The target is a DUF4286 domain-containing protein from Flavobacteriales.

Target sequence: MKYGQIFSYRLEFNSKEEYMEKWVKPYAEPIAKVSGLISKVWMSNHEDLYSSFYLWETKEDLDNFMNSPIVAELAQLPFVKDLNIVSIPVVNEASEITRGI

Starting nanobody, numbered sequentially along its chain: QVQLQESGGGLVQAGGSLRLSCAASGRDFEVNIMGWFRQAPGKEREFVAAVVWKNGDTYNADSVKGRFTISRDNAKNTVSLQMNSLKPEDTAVYYCAALIRDLELDVTKQYWGQGTQVTVSS

A model of the two together, with the target as the first chain:
Amino acid sequence: MKYGQIFSYRLEFNSKEEYMEKWVKPYAEPIAKVSGLISKVWMSNHEDLYSSFYLWETKEDLDNFMNSPIVAELAQLPFVKDLNIVSIPVVNEASEITRGI
Amino acid sequence: QVQLQESGGGLVQAGGSLRLSCAASGRDFEVNIMGWFRQAPGKEREFVAAVVWKNGDTYNADSVKGRFTISRDNAKNTVSLQMNSLKPEDTAVYYCAALIRDLELDVTKQYWGQGTQVTVSS
């Protein structure tokens, strides 16, 4: 069963330049290689709203990611605050109609 | 709701040792990562050490490597920080921190304890 995952957080820096250098550049390619990740959408107004949506092939793939070195490193970053991560099963039938899967 | 309970802080002379403990309690939860941050007067909160619950991998800040050892007790959902060779600059409030998954809602959040004071006198 496919799973959606939403990360919501704050960053101490609120600039697109630091977002790209300190957040995207170190982590985007490693995350793209994670087994079972179908897609990730990075969302930010570069001010006070930071979020990402992940689409996973299975709950097991999502759980493996949550225990991975990548997430362990993210959890240690001093500029990441108020991290909230929600995992939700995909409603396949509706999502296919709207081309979300 | 999950709660974190710290213990073990206090006053110690430079060169001494302390052991901090933090227990996670609540219903239907799973620890992903648990560890410690600290905040000295007038400074920002900084990372100290953490352990990944599933595999036991540990991470330490450079400033405490070789002096502090983090360990876990899976059965009690408890993390401990053994602090050796303490220096006056280790004086801070130490906060237990965790990424914890609520198994009913499948939501993972960052949780913080109330903090415990560690004071190292010269």

All structures and binding outcomes here come from computation, and none has been measured.

Problem: The starting nanobody is the first template, the design to beat. What happens when its CDR3 takes the mutations R101L, K109F and Q110L?

Solution: The step is predicted to be harmful, and the variant cannot be placed reliably on the target. In the template, R101 forms a salt bridge with target D63, K109 rests against target N84, and Q110 makes a backbone hydrogen bond with target L83. Three polar side chains become hydrophobic together, so none can be singled out.

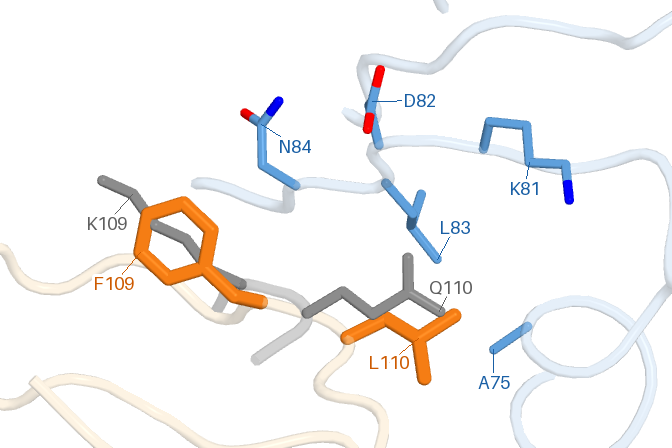
Q110L and K109F near target A75, L83 and N84, with old side chains gray, new ones orange and target residues blue. These views use one predicted model apiece and draw its polar contacts as dashes; the text counts only contacts that most of the models share.

Problem: How does the template respond to Y59K in CDR2, with R101I and L105Y in CDR3?

Solution: These mutations are predicted to be tolerated, without improving on the template. The nanobody's Y59 lies against target A72 and Q76, whereas lysine only grazes Q76. Isoleucine at 101 gives up the D63 salt bridge but also removes a positive charge near target K59, so the effects may offset. Position 105 makes no lasting contact either way.

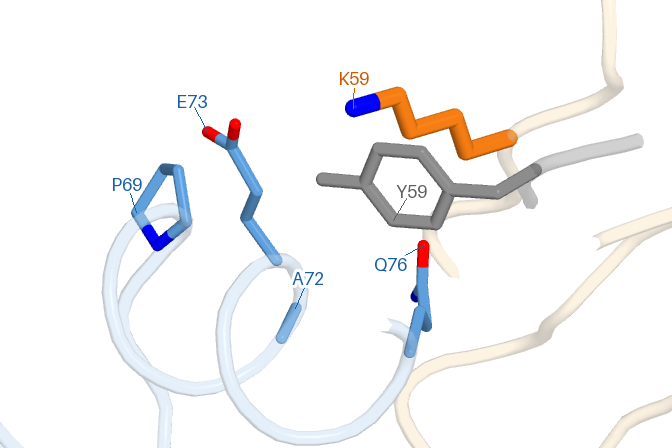
Y59K beside target P69, A72 and Q76.

Problem: What about Y59F together with T108E in CDR3?

Solution: The pair is predicted to be damaging, and no dependable pose emerges. Phenylalanine removes only the hydroxyl from the ring facing target A72 and Q76. T108 sits against target M66 while its backbone bonds to target I85, and a charge may be unwelcome in such nonpolar surroundings.

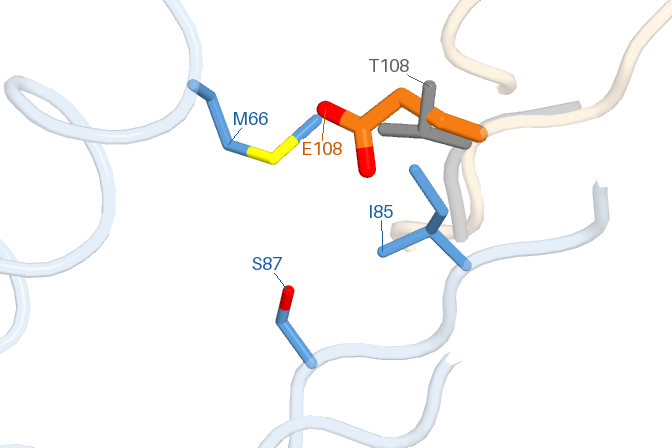
T108E beside target M66, I85 and S87.

Problem: Suppose Y59S is combined with L105F and D106I in CDR3. What follows?

Solution: This step is predicted to be harmful, leaving the pose uncertain. The template's D106 forms a salt bridge with target K59 and a backbone hydrogen bond with target S87. Isoleucine cannot pair with a charge, and serine at 59 lacks the ring that covers target A72 and Q76. Either loss could matter.

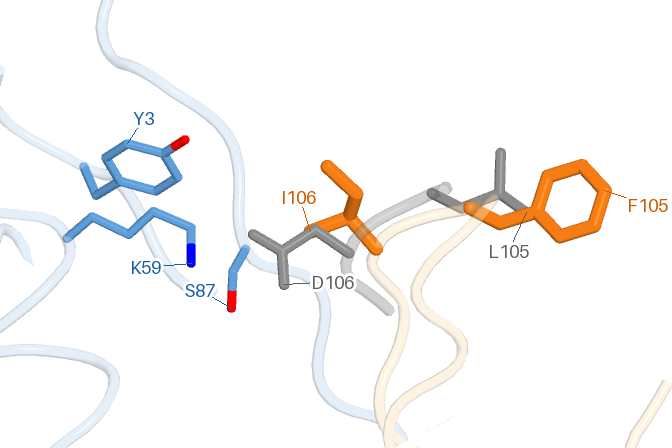
D106I and L105F near target Y3, K59 and S87.

Problem: What do N32I in CDR1 and T108A do?

Solution: They are predicted to be advantageous, and the variant becomes the template. A108 keeps the backbone bond to target I85 and packs against that residue in place of M66, suggesting that a small side chain suffices. I32 brushes target M66 and N67, as asparagine does, and also V71. Elsewhere, Q110 gains a hydrogen bond to the backbone of target A75, while Y59 and K109 lose their packing on target A72 and N84.

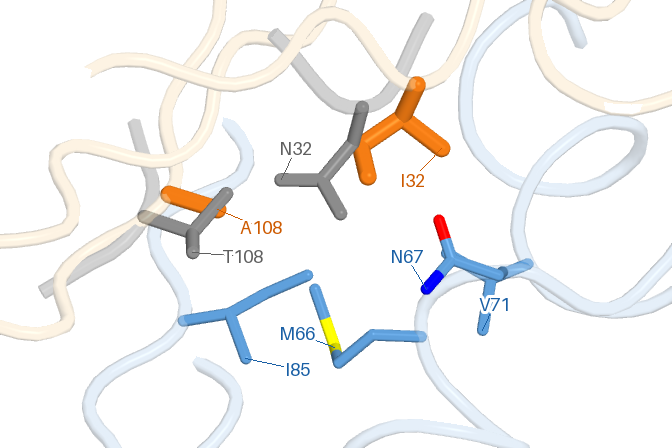
T108A and N32I with target M66, N67, V71 and I85.

Problem: How do E30S in CDR1 and V52I and Y59L in CDR2 fare?

Solution: The combination is predicted to be helpful, and all three mutations are carried forward. Y59 has no stable contact in this template, but leucine there reaches target Q76. I52 keeps valine's contact with target A72 using a slightly larger side chain, and S30 gives up a faint touch on target N67. Better packing against the target's helix is a plausible explanation.

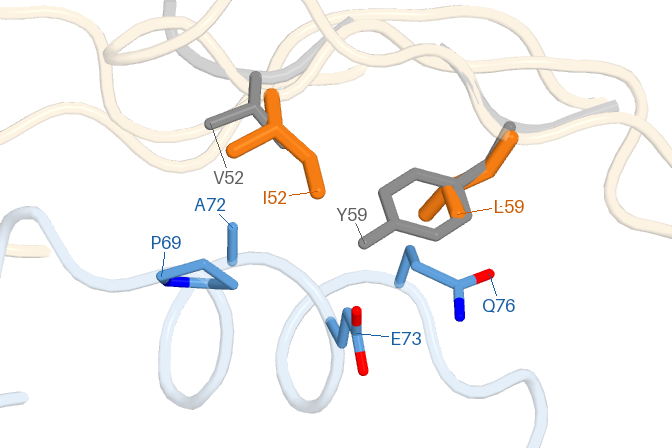
V52I and Y59L facing target P69, A72 and Q76.

Problem: What is the effect of K54L in CDR2, with L99S and R101E in CDR3?

Solution: It is predicted to be severely damaging, with no reliable placement. In the template, K54 lies against target N67, L99 against target A75 and L83, and R101 pairs with target D63. Serine removes most of a hydrophobic side chain, while glutamate would bring a negative charge toward the already negative D63.

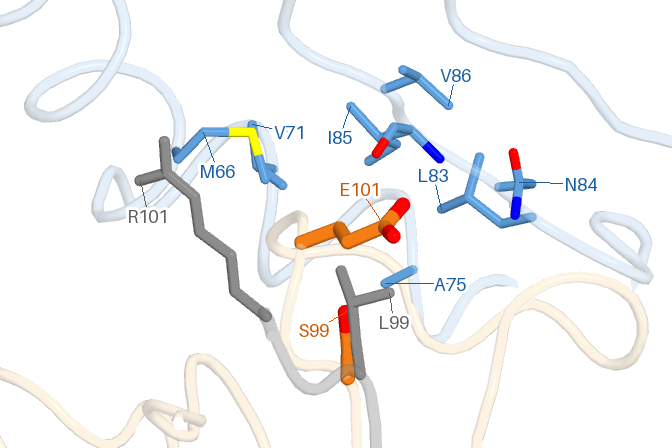
R101E and L99S, with the variant laid onto the earlier design's pose, near target M66, A75, L83 and I85.

Problem: And if R101E comes with I52L and A108P instead?

Solution: The step is predicted to be very harmful, again without a trustworthy pose. Besides reversing the charge facing target D63, it reshapes the side chain on target A72. Proline also lacks the backbone NH with which A108 can bond to target I85. Any of the three could be responsible.

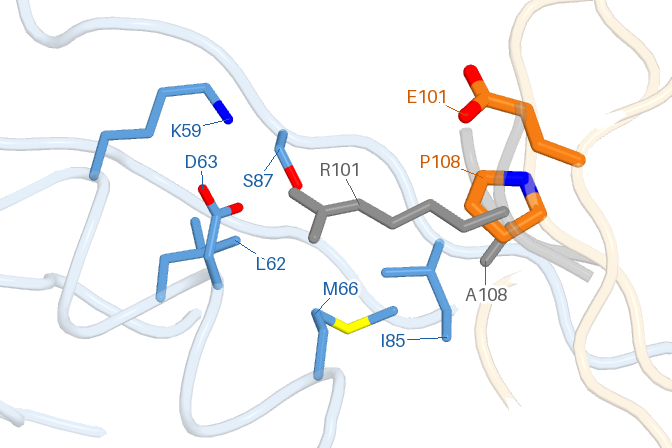
A108P and R101E near target K59, D63, M66 and I85.

Problem: What comes of I33L in CDR1 plus A50L, W53F and D57E in CDR2?

Solution: This set is predicted to be advantageous and gives the new template. A50 has no lasting contact, whereas L50 reaches target A72 and Q76. Position 33 keeps A72 and trades Q76 for target A75. E57 skims target P69, and position 53 stays out of contact. Nearby, I32 moves from target A72 to M66, and L99 from target A75 and L83 to I85. The leucines probably fill space around the helix's small alanines, though neither is tested alone.

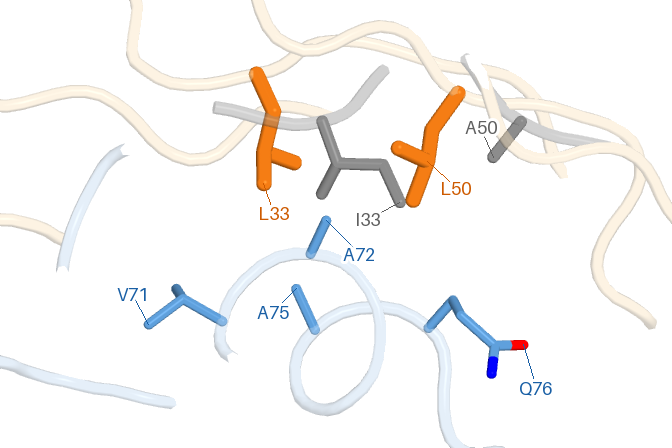
I33L and A50L against target A72, A75 and Q76.

Problem: How does CDR3 take L105T, D106N and K109R?

Solution: These mutations are predicted to be damaging. N106 hydrogen-bonds to the backbone of target S87 but loses the salt bridge to target K59, along with aspartate's backbone pairing and packing at S87. L59 also leaves target Q76. Positions 105 and 109 hardly change their contacts, which makes 106 the likeliest cause.

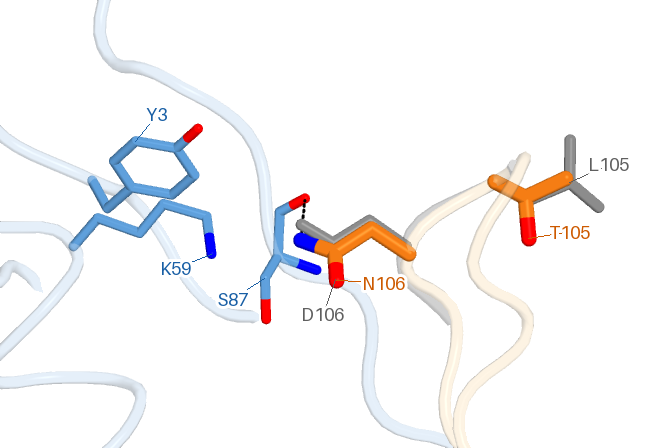
D106N and L105T near target Y3, K59 and S87.

Problem: What happens with E57D and L99I?

Solution: The pair is predicted to be strongly harmful, although both substitutions are conservative. D57 loses the light touch on target P69. Isoleucine at 99 contacts target A75 instead of I85, and Q110 loses its hydrogen bond to the A75 backbone. Branching close to the main chain may fit this spot poorly, but these modest shifts do not fully explain so large a drop.

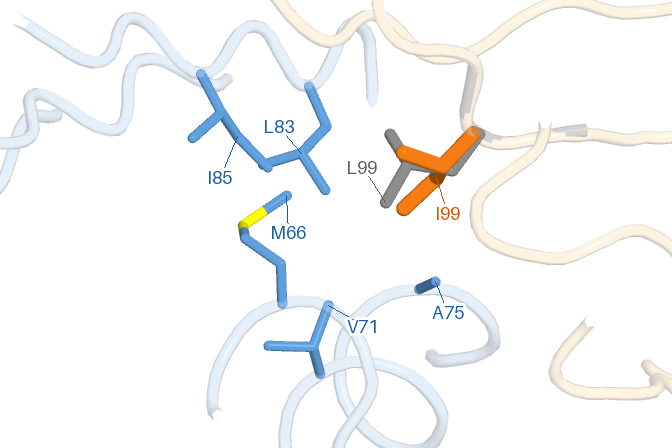
L99I among target M66, A75, L83 and I85.

Problem: What if L59W accompanies D106N?

Solution: The result is predicted to be highly damaging. Tryptophan lies on target P69 and A72, abandoning leucine's contact with Q76. N106 retains the backbone pairing and packing with target S87, yet the salt bridge to target K59 is gone. Both steps with asparagine lose that bridge, which suggests that the charge matters, though tryptophan may add to the cost.

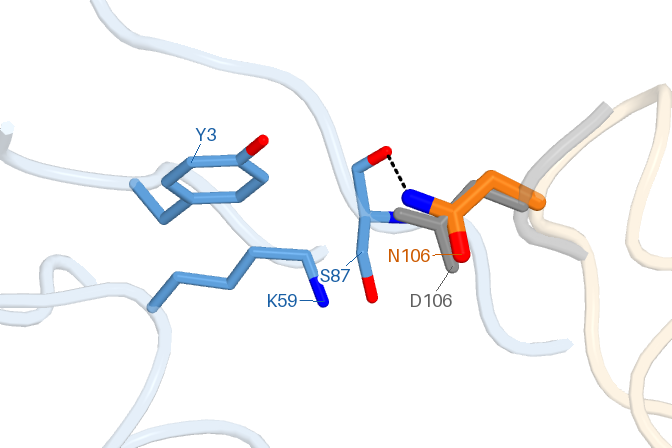
D106N beside target Y3, K59 and S87.

Problem: How do I32Q and L99Y compare with the template?

Solution: They are predicted to be harmful, and the nanobody shifts on the target. Q32 exchanges packing on target M66 for a hydrogen bond to target D63, while Y99 covers both M66 and I85. New contacts appear, including a salt bridge from framework E44 to target R10. However, L33 leaves target A72 and A75, and framework F37 leaves target Q76. The additions apparently do not repay the lost helix packing.

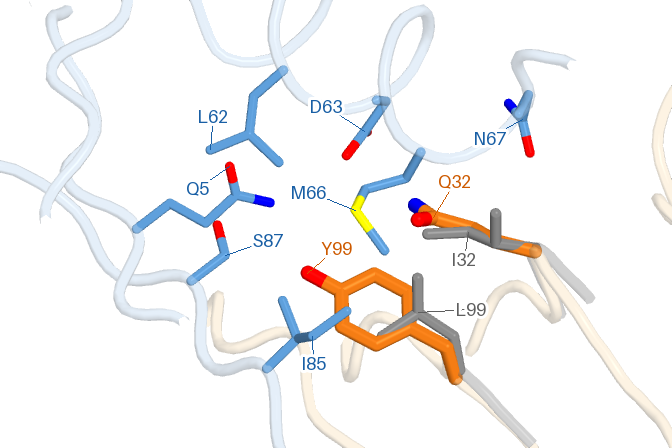
L99Y and I32Q, with the old binder laid onto the new pose, near target D63, M66 and I85.

Problem: What do I52L, L99I and D106S do together?

Solution: This step is predicted to be severely harmful. L52 keeps isoleucine's contacts with target N67 and A72, but I99 again swaps target I85 for A75. S106 holds only the backbone bond to target S87, with no salt bridge. L59 also loses target Q76, and Q110 loses hydrogen bonds to target A75 and L83, so the cost may be spread over several sites.

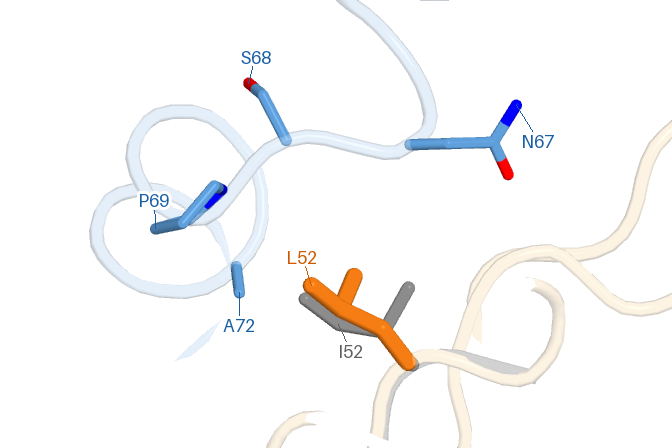
I52L next to target N67, P69 and A72.

Problem: What is the outcome of I32Y, I52T and L99R?

Solution: The mutations are predicted to be very damaging, and the binding position becomes unclear. In the template, I32 meets target M66, I52 meets target N67 and A72, and L99 meets target I85. A bulky ring, a small polar group and a positive charge could each disturb this largely nonpolar packing.

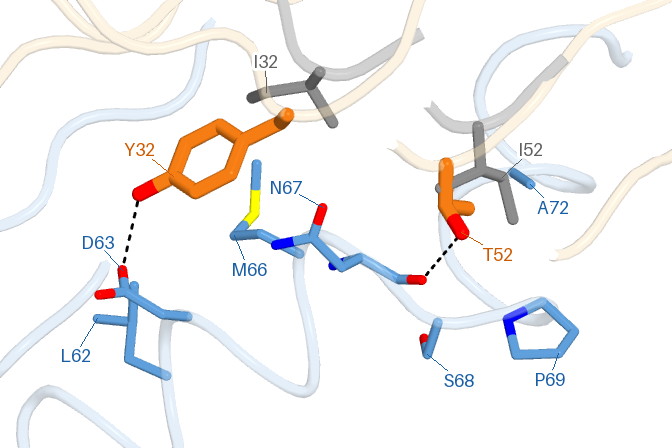
I52T and I32Y near target M66, N67 and A72.

Problem: How does the template handle L99G, D106L and V107H in CDR3?

Solution: The step is predicted to be highly harmful, with no convincing pose. The original residues all face one target strand: L99 at I85, V107 at V86 and D106 at S87. Glycine removes a side chain, histidine makes a hydrophobic contact more polar, and leucine cannot form the salt bridge to target K59.

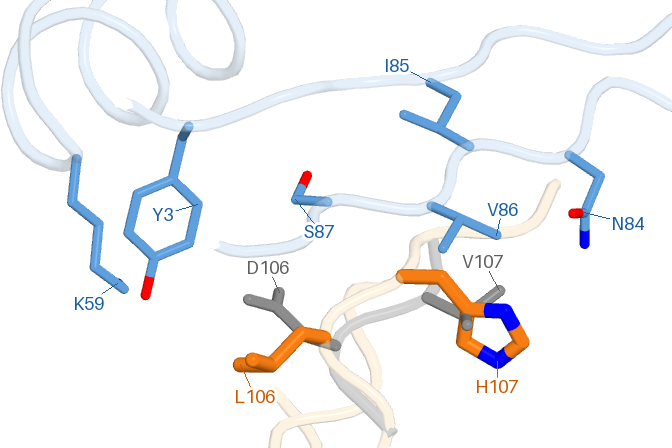
D106L and V107H along target I85, V86 and S87, with K59 nearby.

Problem: What about N55S in CDR2, with K109R and Q110M?

Solution: The trio is predicted to be helpful and joins the template. The contacts do not explain why. Q110 hydrogen-bonds to the backbone of target A75, D82 and L83, whereas M110 only grazes A75 and L83. R109 stays in slight contact with target L83 and N84, and position 55 remains free. The visible gain is I52 reaching target P69.

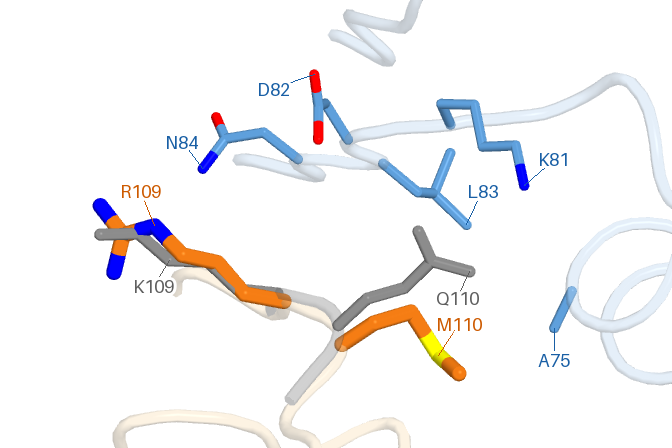
Q110M and K109R near target A75, D82, L83 and N84.

Problem: What follows from L33V, L50A and L59Y?

Solution: They are predicted to be strongly damaging. V33 keeps target A72 but loses A75, A50 loses both A72 and Q76, and Y59 touches target P69 instead of Q76. Although L99 picks up A75, the helix loses much of its cover. This supports the value of the three leucines as a group.

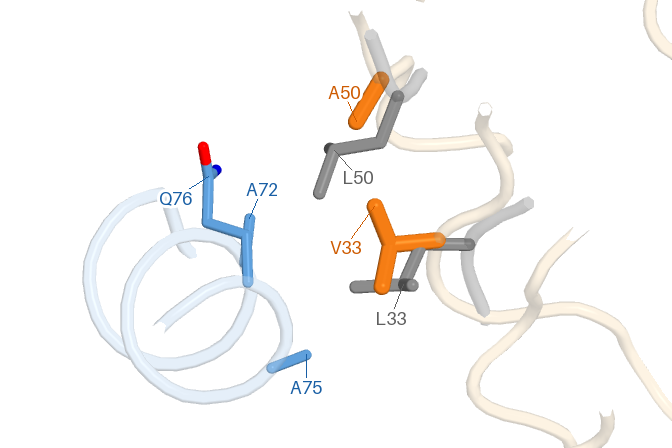
L33V and L50A facing target A72, A75 and Q76.

Problem: How do L33E, R101K and D106I fare?

Solution: This combination is predicted to be very harmful. E33 puts a charge against target A72 and no longer reaches A75. K101 loses the salt bridge to target D63 while remaining near the like charge of target K59. I106 still rests on target S87, but without the backbone bond or the bridge to K59.

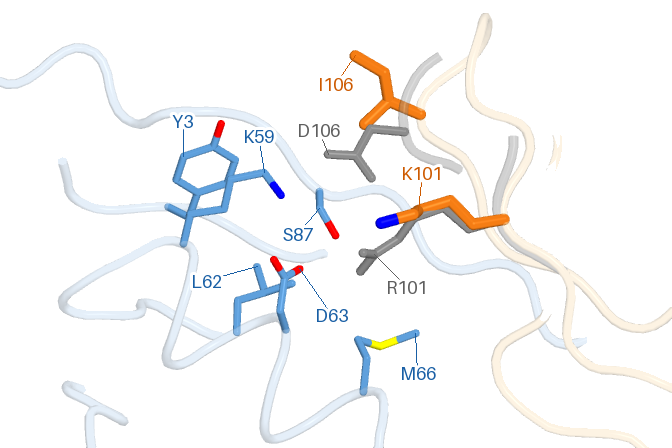
D106I and R101K near target K59, D63 and S87.

The best design overall is the template produced by N55S, K109R and Q110M. It is predicted to bind far better than the starting nanobody, with a confidently modelled interface.

Final sequence: QVQLQESGGGLVQAGGSLRLSCAASGRDFSVILMGWFRQAPGKEREFVALVIFKSGETLNADSVKGRFTISRDNAKNTVSLQMNSLKPEDTAVYYCAALIRDLELDVARMYWGQGTQVTVSS

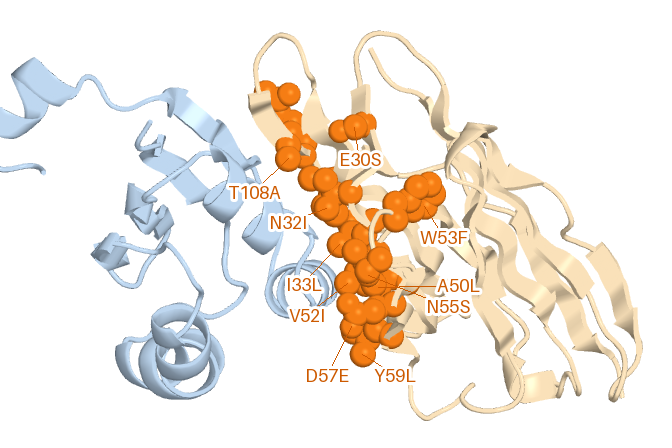
The whole final complex, with the target pale blue, the binder pale orange and side chains that differ from the start as orange spheres.

What does this target want from a binder? Since mutations always come in groups, the preferences are inferences. The predictions favor aliphatic side chains over the target's helical surface from M66 to Q76. The nanobody supplies I32 on M66, I52 on N67, P69 and A72, and leucines at 33, 50 and 59 around A72, A75 and Q76, with framework F37 and F47 also meeting Q76. Smaller or charged residues at 33, alanine at 50 and tryptophan at 59 are best avoided.

Along the target's strand from I85 to S87, the predictions favor backbone pairing through D106 and a small A108, with V107 against target V86. Glutamate and proline at 108 appear only in poorer designs. The nanobody's D106 also pairs with target K59, and every step replacing it is predicted to be harmful. The same holds for L99, even though it has no steady contact in the final model. R101 pairs with target D63 but seems less essential, since one variant with isoleucine there is tolerated. Above all, the predictions favor keeping leucine at 99, aspartate at 106 and close nonpolar packing on the helix.